The target is a MarR-family transcriptional regulator from Anaerostipes. The site spans a helix, the neighbouring β-strands and the start of the following helix.

Target sequence: MNQEREIGTRFKHIHDKFTQHMNQKLRCLNVTYSQMELLLFLAEHQDRKITQKDIGEFMKVKHSTVIGILRRLEAKGFLYCVVDEENKRCRNVILTQKGLGLKCEMEAHRREEEQRIRRALSEEDSHKLYELLGKVLESLE

The starting design was a 65-residue minibinder with two helices and an acidic tail: SAWDREKRRLHERFDRLYALVEFLLANGFISEEEAREMRRELDAASARSYRALRRAFGVEEEEEE

Modelled complex:
């Protein structure tokens, strides 16, 4: 059986390579790709309260996964979590200045990787790929 | 809770120190190398302070994924 001809197998290989490459670029910042996504989400929403539940919805992962990521980021000093005084069932997630300080470099690495992907394709093929991936993603919801 | 209040106070204190480093760097009072060294020292100091705060409140970090 040659599983490498299956579209799903190709998605797995691309995801693994992309994640590996991004993690390598982010190593000097002491964050993983998943941690970067969470930190950028916080950096983009500093004007309002963000709860642990909000992060789970954003990342589309279960609550236990969110807690694990937050625990590691809190230990590194990039954020901290506190109970919401107005709703004690919710925990707010607060970005520190140390965490915010990573924003520009994290965005730059993400842009570089996007450009690397787009250089492998023509502009037309890049657009079509983006649209086709959107269709596949919606079918999986 | 007292734990949440002290945690917030600790992080807010270090936030001001990190911001000071960036101010000094942006205005040319220190070099990039000096800023990196200051950040490393703040990283170490904040980690020590956070560990001490956890001990004072009896909050041990669990090693779970």
């Amino acid at each position: 059986m040659n599983q490498e001809r299956e579209i799903g197998t190709r998605f797995k290989h691309i995801h693994d390579k992309f994640t590996q490459h991004m993690n390598q670029k982010l190593r000097c910042l002491n964050v993983t790709y998943s941690q970067m996504e969470l930190l950028l989400f916080l950096a983009e929403h500093q004007d309002r309260k963000i709860t642990q539940k909000d992060i789970g919805e954003f990342m589309k992962v279960k609550h236990s996964t969110v807690i694990g990521i937050l625990r590691r980021l809190e230990a590194k000093g990039f954020l901290y979590c506190v109970v919401d005084e107005e709703n004690k069932r919710c925990r707010n997630v607060i970005l520190t200045q140390k965490g915010l300080g990573l924003k520009c470099e994290m965005e730059a690495h993400r842009r570089e990787e996007e450009q690397r992907i787009r250089r492998a394709l023509s502009e037309e093929d890049s657009h079509k790929l983006y649209e086709l991936l959107g269709k596949v993603l919606e079918s999986l919801e | 809770s007292a734990w949440d209040r002290e945690k917030r106070r600790l992080h807010e204190r270090f936030d001001r120190l990190y911001a000071l480093v960036e101010f000094l760097l942006a205005n040319g009072f220190i070099s990039e190398e000096e800023a990196r060294e200051m950040r490393r020292e703040l990283d170490a100091a904040s980690a020590r302070s956070y560990r001490a705060l956890r001990r004072a409140f009896g909050v041990e970090e669990e090693e779970e994924e």

All structures and outcomes here were computed, not measured by experiment. Each variant was built on the current lead and compared with it.

The first swap was p.Lys7Pro. In the binder's first helix, Lys7 formed a salt bridge with target Glu74, packed against Tyr80 and hydrogen-bonded to the Cys81 backbone. The variant was predicted to be a severely compromised binder. No reliable binding mode emerged, probably because proline both removes those interactions and disrupts a helix.

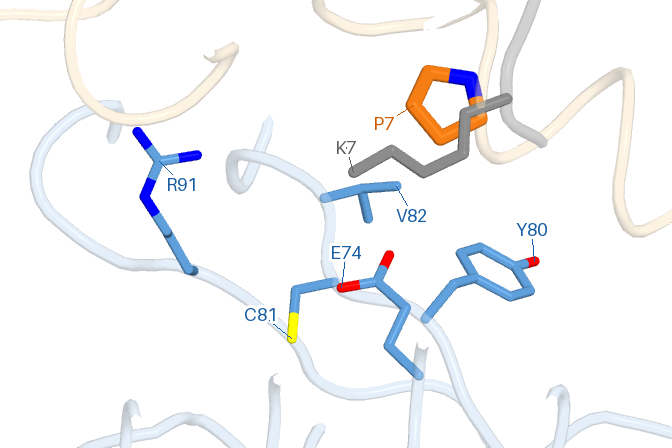
p.Lys7Pro near target Glu74, Tyr80 and Cys81, with the old side chain gray, the new one orange and target residues blue, as in the other close-ups. Dashes in these pictures mark polar contacts in a single prediction; the description keeps to bonds found in a majority of the models.

In p.Tyr18Trp, the original tyrosine rested against target Lys98. Predicted binding rose, making this the current lead. Tryptophan reached Gln97 as well as Lys98, so its larger ring likely covered more of their aliphatic stems.

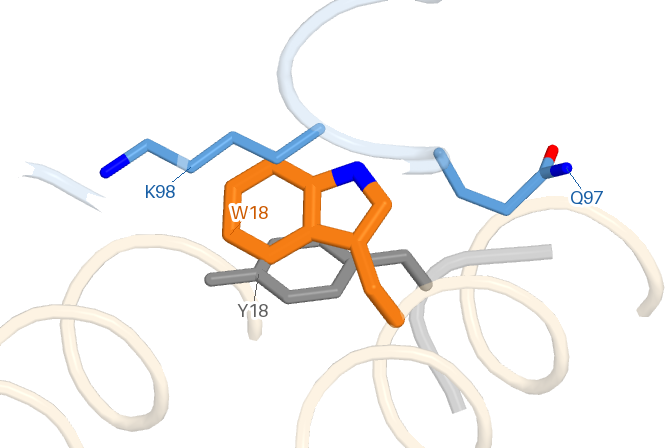
p.Tyr18Trp beside target Gln97 and Lys98.

Next came p.Glu12Ser with p.Asp15Gln. Glu12 touched target Tyr80, while Asp15 lay against Thr96 and Gln97 and hydrogen-bonded to the Gln97 backbone. Versus the current lead, this was predicted to be the weaker binder. Ser12 made no lasting contact, and Gln15 kept the packing without the hydrogen bond. Either loss could have mattered.

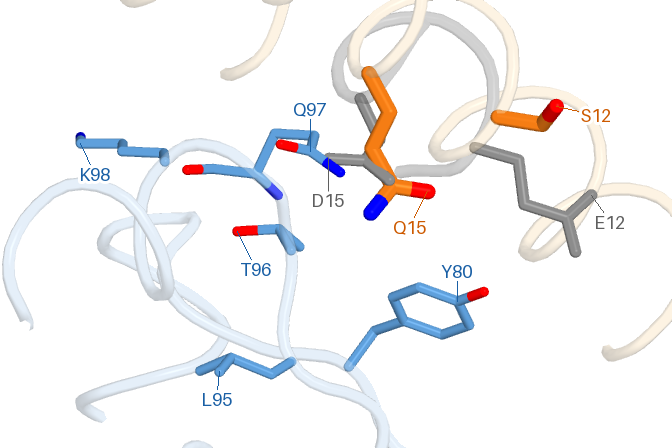
p.Glu12Ser and p.Asp15Gln near target Tyr80, Thr96 and Gln97.

The pair p.Lys7Arg and p.Asp15Asn changed the residues bonded to target Glu74 and the Gln97 backbone. The model had the target held about equally tightly, and the lead stayed. Arg7 preserved the salt bridge, though near the like-charged target Arg91, and Asn15 preserved the hydrogen bond. Keeping both interactions plausibly explained the tie.

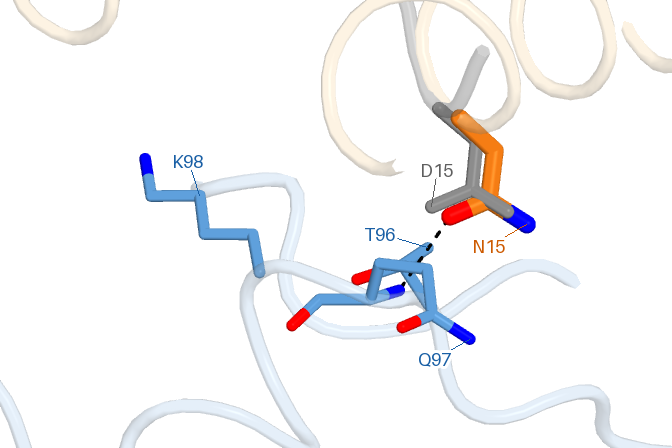
p.Asp15Asn beside target Thr96, Gln97 and Lys98.

Another variant combined p.Lys7His, at the bridge to target Glu74, with p.Trp18Tyr, at the ring against Gln97 and Lys98. It behaved in the prediction as a much poorer binder, with no trustworthy placement. Tyr18 had been workable at the start, so suspicion fell on the shorter, mostly neutral histidine, although it was not tested alone.

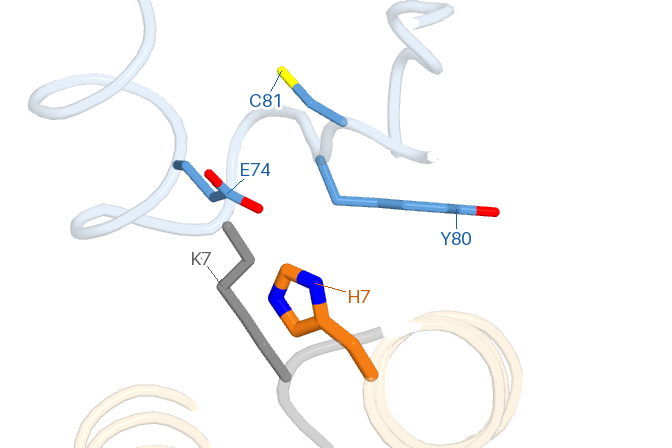
p.Lys7His near target Glu74, Tyr80 and Cys81.

With p.Asp15Thr and p.Asp43Trp, the swaps fell on the hydrogen bond to target Gln97 and on the second helix's salt bridge to Lys98. Predicted binding dropped sharply. The complex could not be modelled with confidence, perhaps because two polar anchors were replaced together.

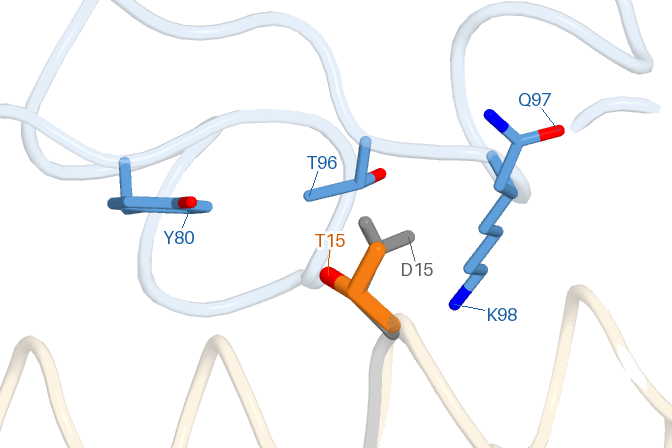
p.Asp15Thr near target Thr96, Gln97 and Lys98, with the variant laid onto the earlier design's pose.

Then p.Asp15Met was paired with p.Ala19Gln. Asp15 bonded to target Gln97, which Ala19 only grazed. Against the current lead, the computed binding was far weaker. Both new side chains touched Gln97, but the binder shifted and position 15 lost its hydrogen bond and its contact with Thr96. Extra packing apparently could not compensate.

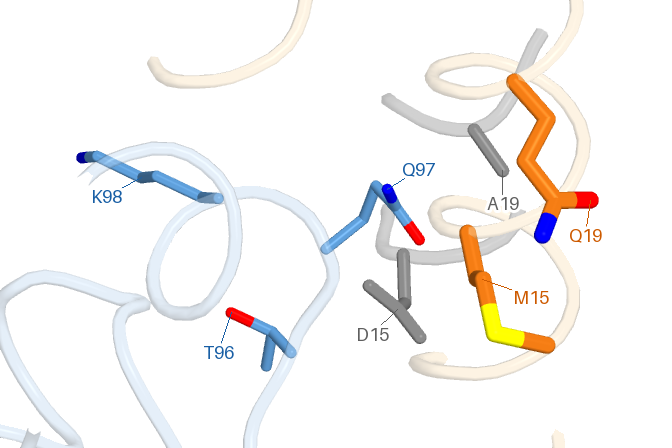
p.Asp15Met and p.Ala19Gln near target Thr96, Gln97 and Lys98.

The swaps p.Arg51Lys, in the second helix, and p.Glu62Pro, in the tail, replaced residues with no persistent target contact. With them, the target was expected to be held more tightly, and this became the current lead. Lys51 stayed out of the interface, but Pro62 settled against target Arg71, Arg72 and Ala75, and binder Glu65 gained contacts with Gln35 and Arg72. Proline may have stiffened the tail while supplying a nonpolar surface, though its effect was not isolated.

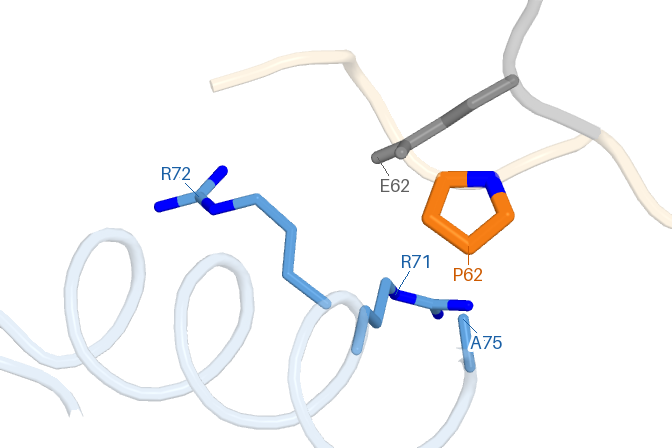
p.Glu62Pro by target Arg71, Arg72 and Ala75, with the old binder laid onto the new pose.

In p.Asp15Ser with p.Asp43Tyr, the aspartates bonded to target Gln97 and Lys98 were changed again. The variant was modelled as a heavily compromised binder and found no dependable pose. Serine may have been too short, and tyrosine lacked the charge for a salt bridge, but their effects could not be separated.

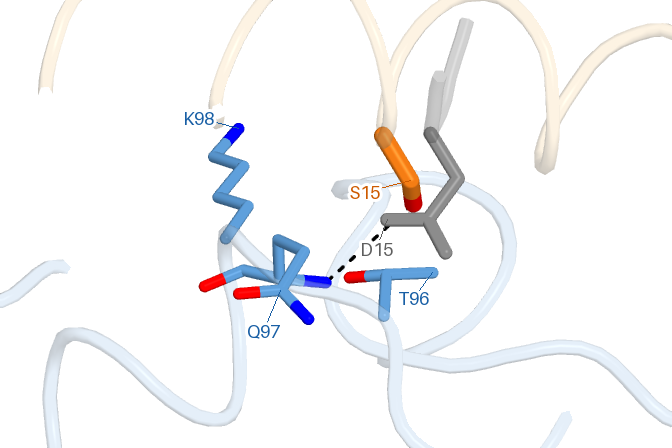
p.Asp15Ser beside target Thr96, Gln97 and Lys98.

The single swap p.His11Phe replaced a histidine that hydrogen-bonded to target Glu74 and packed against Glu74 and Tyr80. Predicted binding rose, and the variant took over as the current lead. Phenylalanine gave up the hydrogen bond but kept the packing and added Thr96, while binder Asp4 engaged target Val82 and Val83. This spot seemed to value a hydrophobic ring above a polar bond.

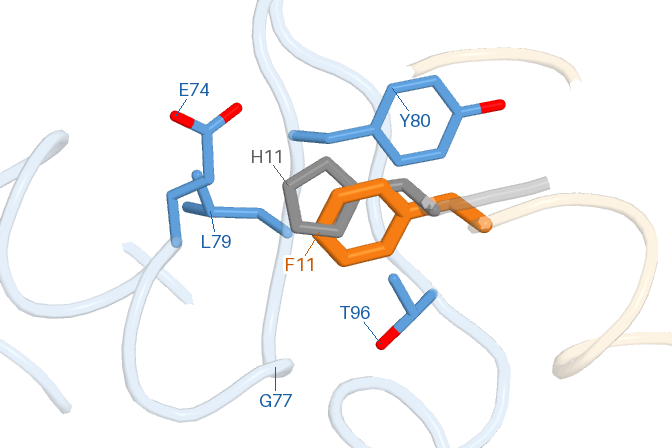
p.His11Phe among target Glu74, Tyr80 and Thr96.

Next, p.Asp15Val changed only the residue held against target Thr96 and Gln97. Versus the current lead, it was predicted to be much the weaker binder. Valine merely brushed Tyr80, and binder Asp4 lost its bond to the Val83 backbone. Binder Arg8 gained bonds to target Val83 and Glu85, evidently not enough. This was the cleanest evidence for Asp15, whose hydrogen bond a nonpolar side chain cannot make.

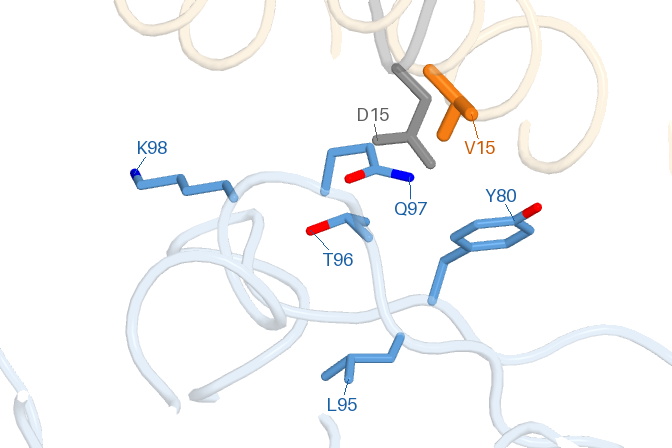
p.Asp15Val near target Tyr80, Thr96 and Gln97.

The combination p.Asp15Tyr and p.Glu64Arg altered that same Gln97 contact and a tail residue that skimmed target Arg72. The modelled grip on the target was far weaker. Tyr15 touched Gln97 without the hydrogen bond, and Arg64 had no stable partner. The missing bond was a likely cause, though added positive charge near the target's arginines might have contributed.

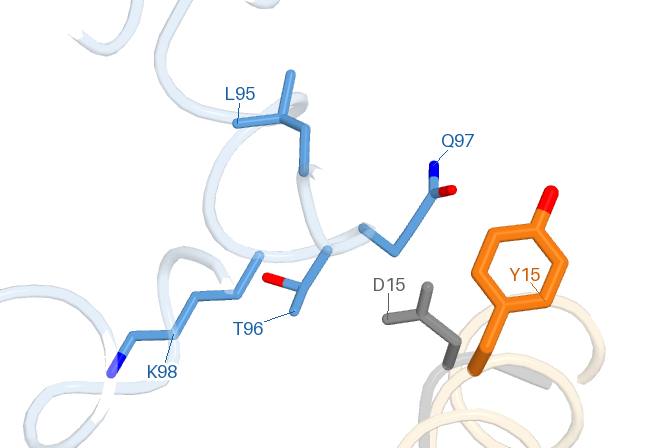
p.Asp15Tyr beside target Thr96, Gln97 and Lys98.

In p.Ser46His with p.Glu60Pro, neither the second-helix serine nor the tail glutamate had a regular target partner. The variant was predicted to be an improved binder and became the current lead. His46 remained uninvolved, while the Pro60 backbone hydrogen-bonded to target Arg71. Binder Phe14 gained packing against Gly77 and Lys98, although Asp4 and Arg8 gave up some strand contacts. A second proline may have helped position the tail, but the pair was only tested together.

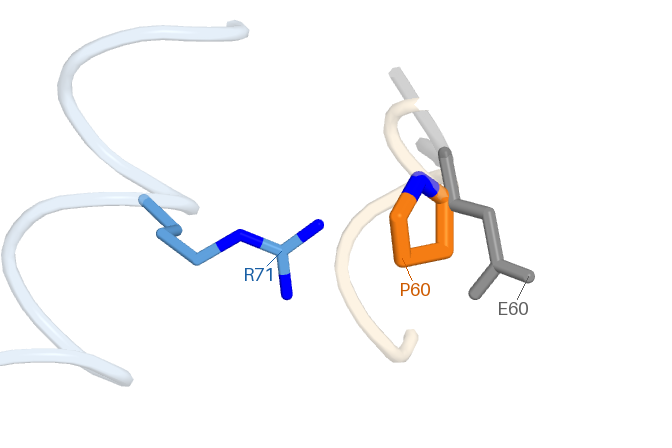
p.Glu60Pro beside target Arg71.

The swaps p.Arg8Asn and p.Glu12Phe involved an arginine lying against target Val82 and a glutamate at the edge of Tyr80. Computed binding dropped. Asn8 still touched Val82, but Phe12 found no partner, and binder Asp4 and Phe11 lost their packing with Val83 and Thr96, respectively. The first helix may have sat less snugly.

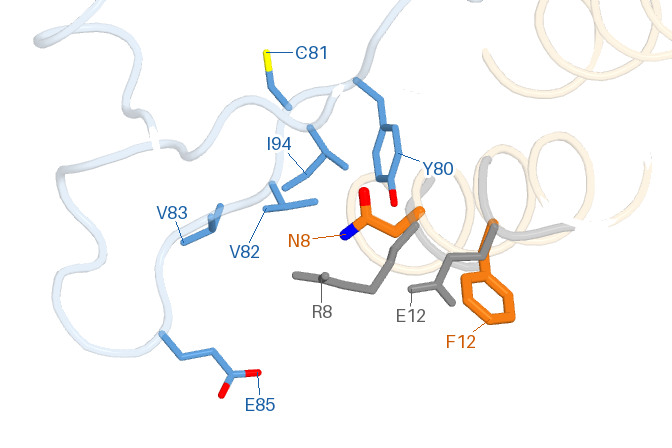
p.Arg8Asn and p.Glu12Phe near target Tyr80, Val82 and Val83.

Then came p.Pro62Arg with p.Glu63Gln. Pro62 lay against target Arg71, Arg72 and Ala75, and the Glu63 backbone bonded to Arg72. Compared with the current lead, this was expected to be the weaker binder. Neither replacement kept a contact, and binder Pro60 and Glu65 lost their hydrogen bonds too. A more flexible, less acidic tail probably suited this basic patch poorly.

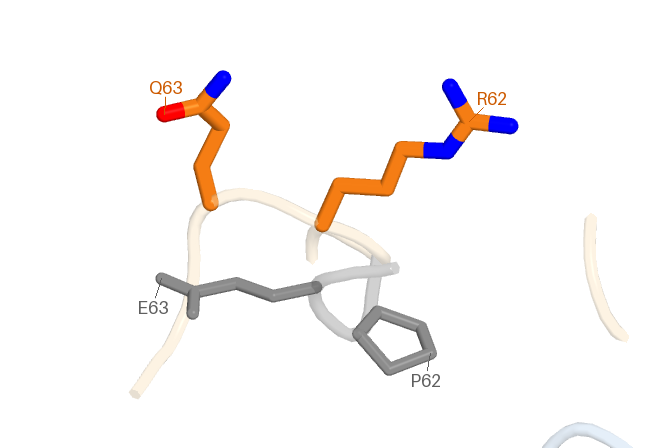
p.Pro62Arg and p.Glu63Gln, with the old binder laid onto the new pose and no target residue close enough to draw.

In p.Asp15Asn with p.Ala44Gly, the aspartate bonded to target Gln97, while the second-helix alanine had no consistent contact. The target was predicted to be held about as tightly, so the lead was unchanged. Asn15 retained both the packing and the backbone bond, and Gly44 stayed clear of the target. This suggested that shape and hydrogen bonding mattered more than charge at position 15.

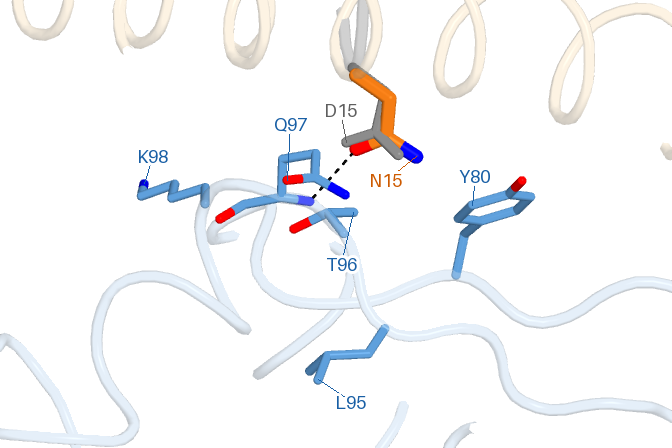
p.Asp15Asn near target Thr96, Gln97 and Lys98.

The pair p.Trp18Tyr and p.Pro62Asp replaced the rings resting on target Gln97 and Lys98 and on Arg71, Arg72 and Ala75. The variant was modelled as a badly compromised binder. Tyr18 reached only Lys98, Asp62 hardly met Arg71, and binder Phe14 and Pro60 lost their contacts. Both patches probably suffered, and a negative charge did not appear to substitute for proline's packing.

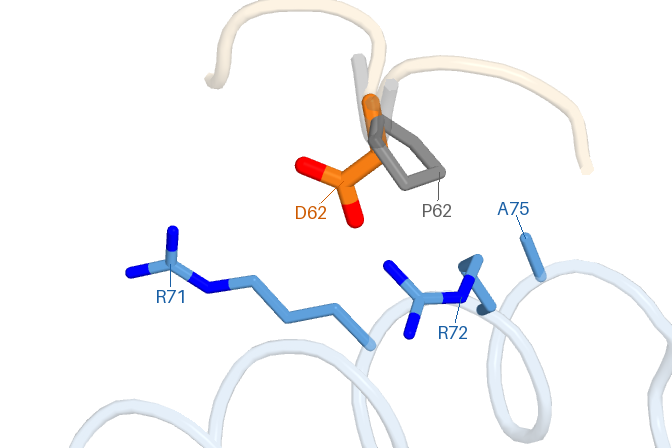
p.Pro62Asp near target Arg71, Arg72 and Ala75.

The best design overall carried p.His11Phe, p.Tyr18Trp, p.Ser46His, p.Arg51Lys, p.Glu60Pro and p.Glu62Pro. It ranked far above the start, with a confidently predicted interface.

Final sequence: SAWDREKRRLFERFDRLWALVEFLLANGFISEEEAREMRRELDAAHARSYKALRRAFGVPEPEEE

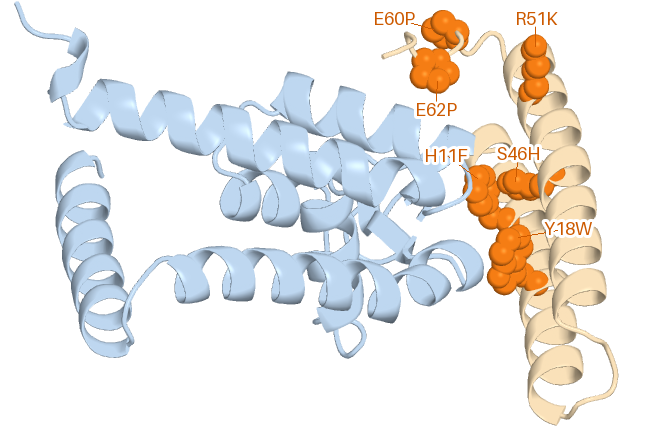
The whole final complex, with the target pale blue, the binder pale orange and side chains that differ from the start as orange spheres.

For this target, the predictions favored a first helix with a long, positive side chain at position 7 for target Glu74, phenylalanine at 11 against Glu74, Tyr80 and Thr96, and tryptophan at 18 across Gln97 and Lys98. Position 15 needed aspartate or asparagine, the only residues tried that were seen to bond to the Gln97 backbone. Binder Asp4, Arg8 and Phe14 completed that face, while the second helix offered Asp43 to target Lys98 and Tyr50 to Glu74 and Ala75. Along target Arg71 and Arg72, the models preferred an acidic tail with prolines at 60 and 62.

They disfavored proline at 7, valine at 15 and tyrosine in place of Trp18. On the less certain evidence of paired swaps, they also argued against histidine at 7, the other replacements tried at 15, aromatics at 43 and charged residues at 62.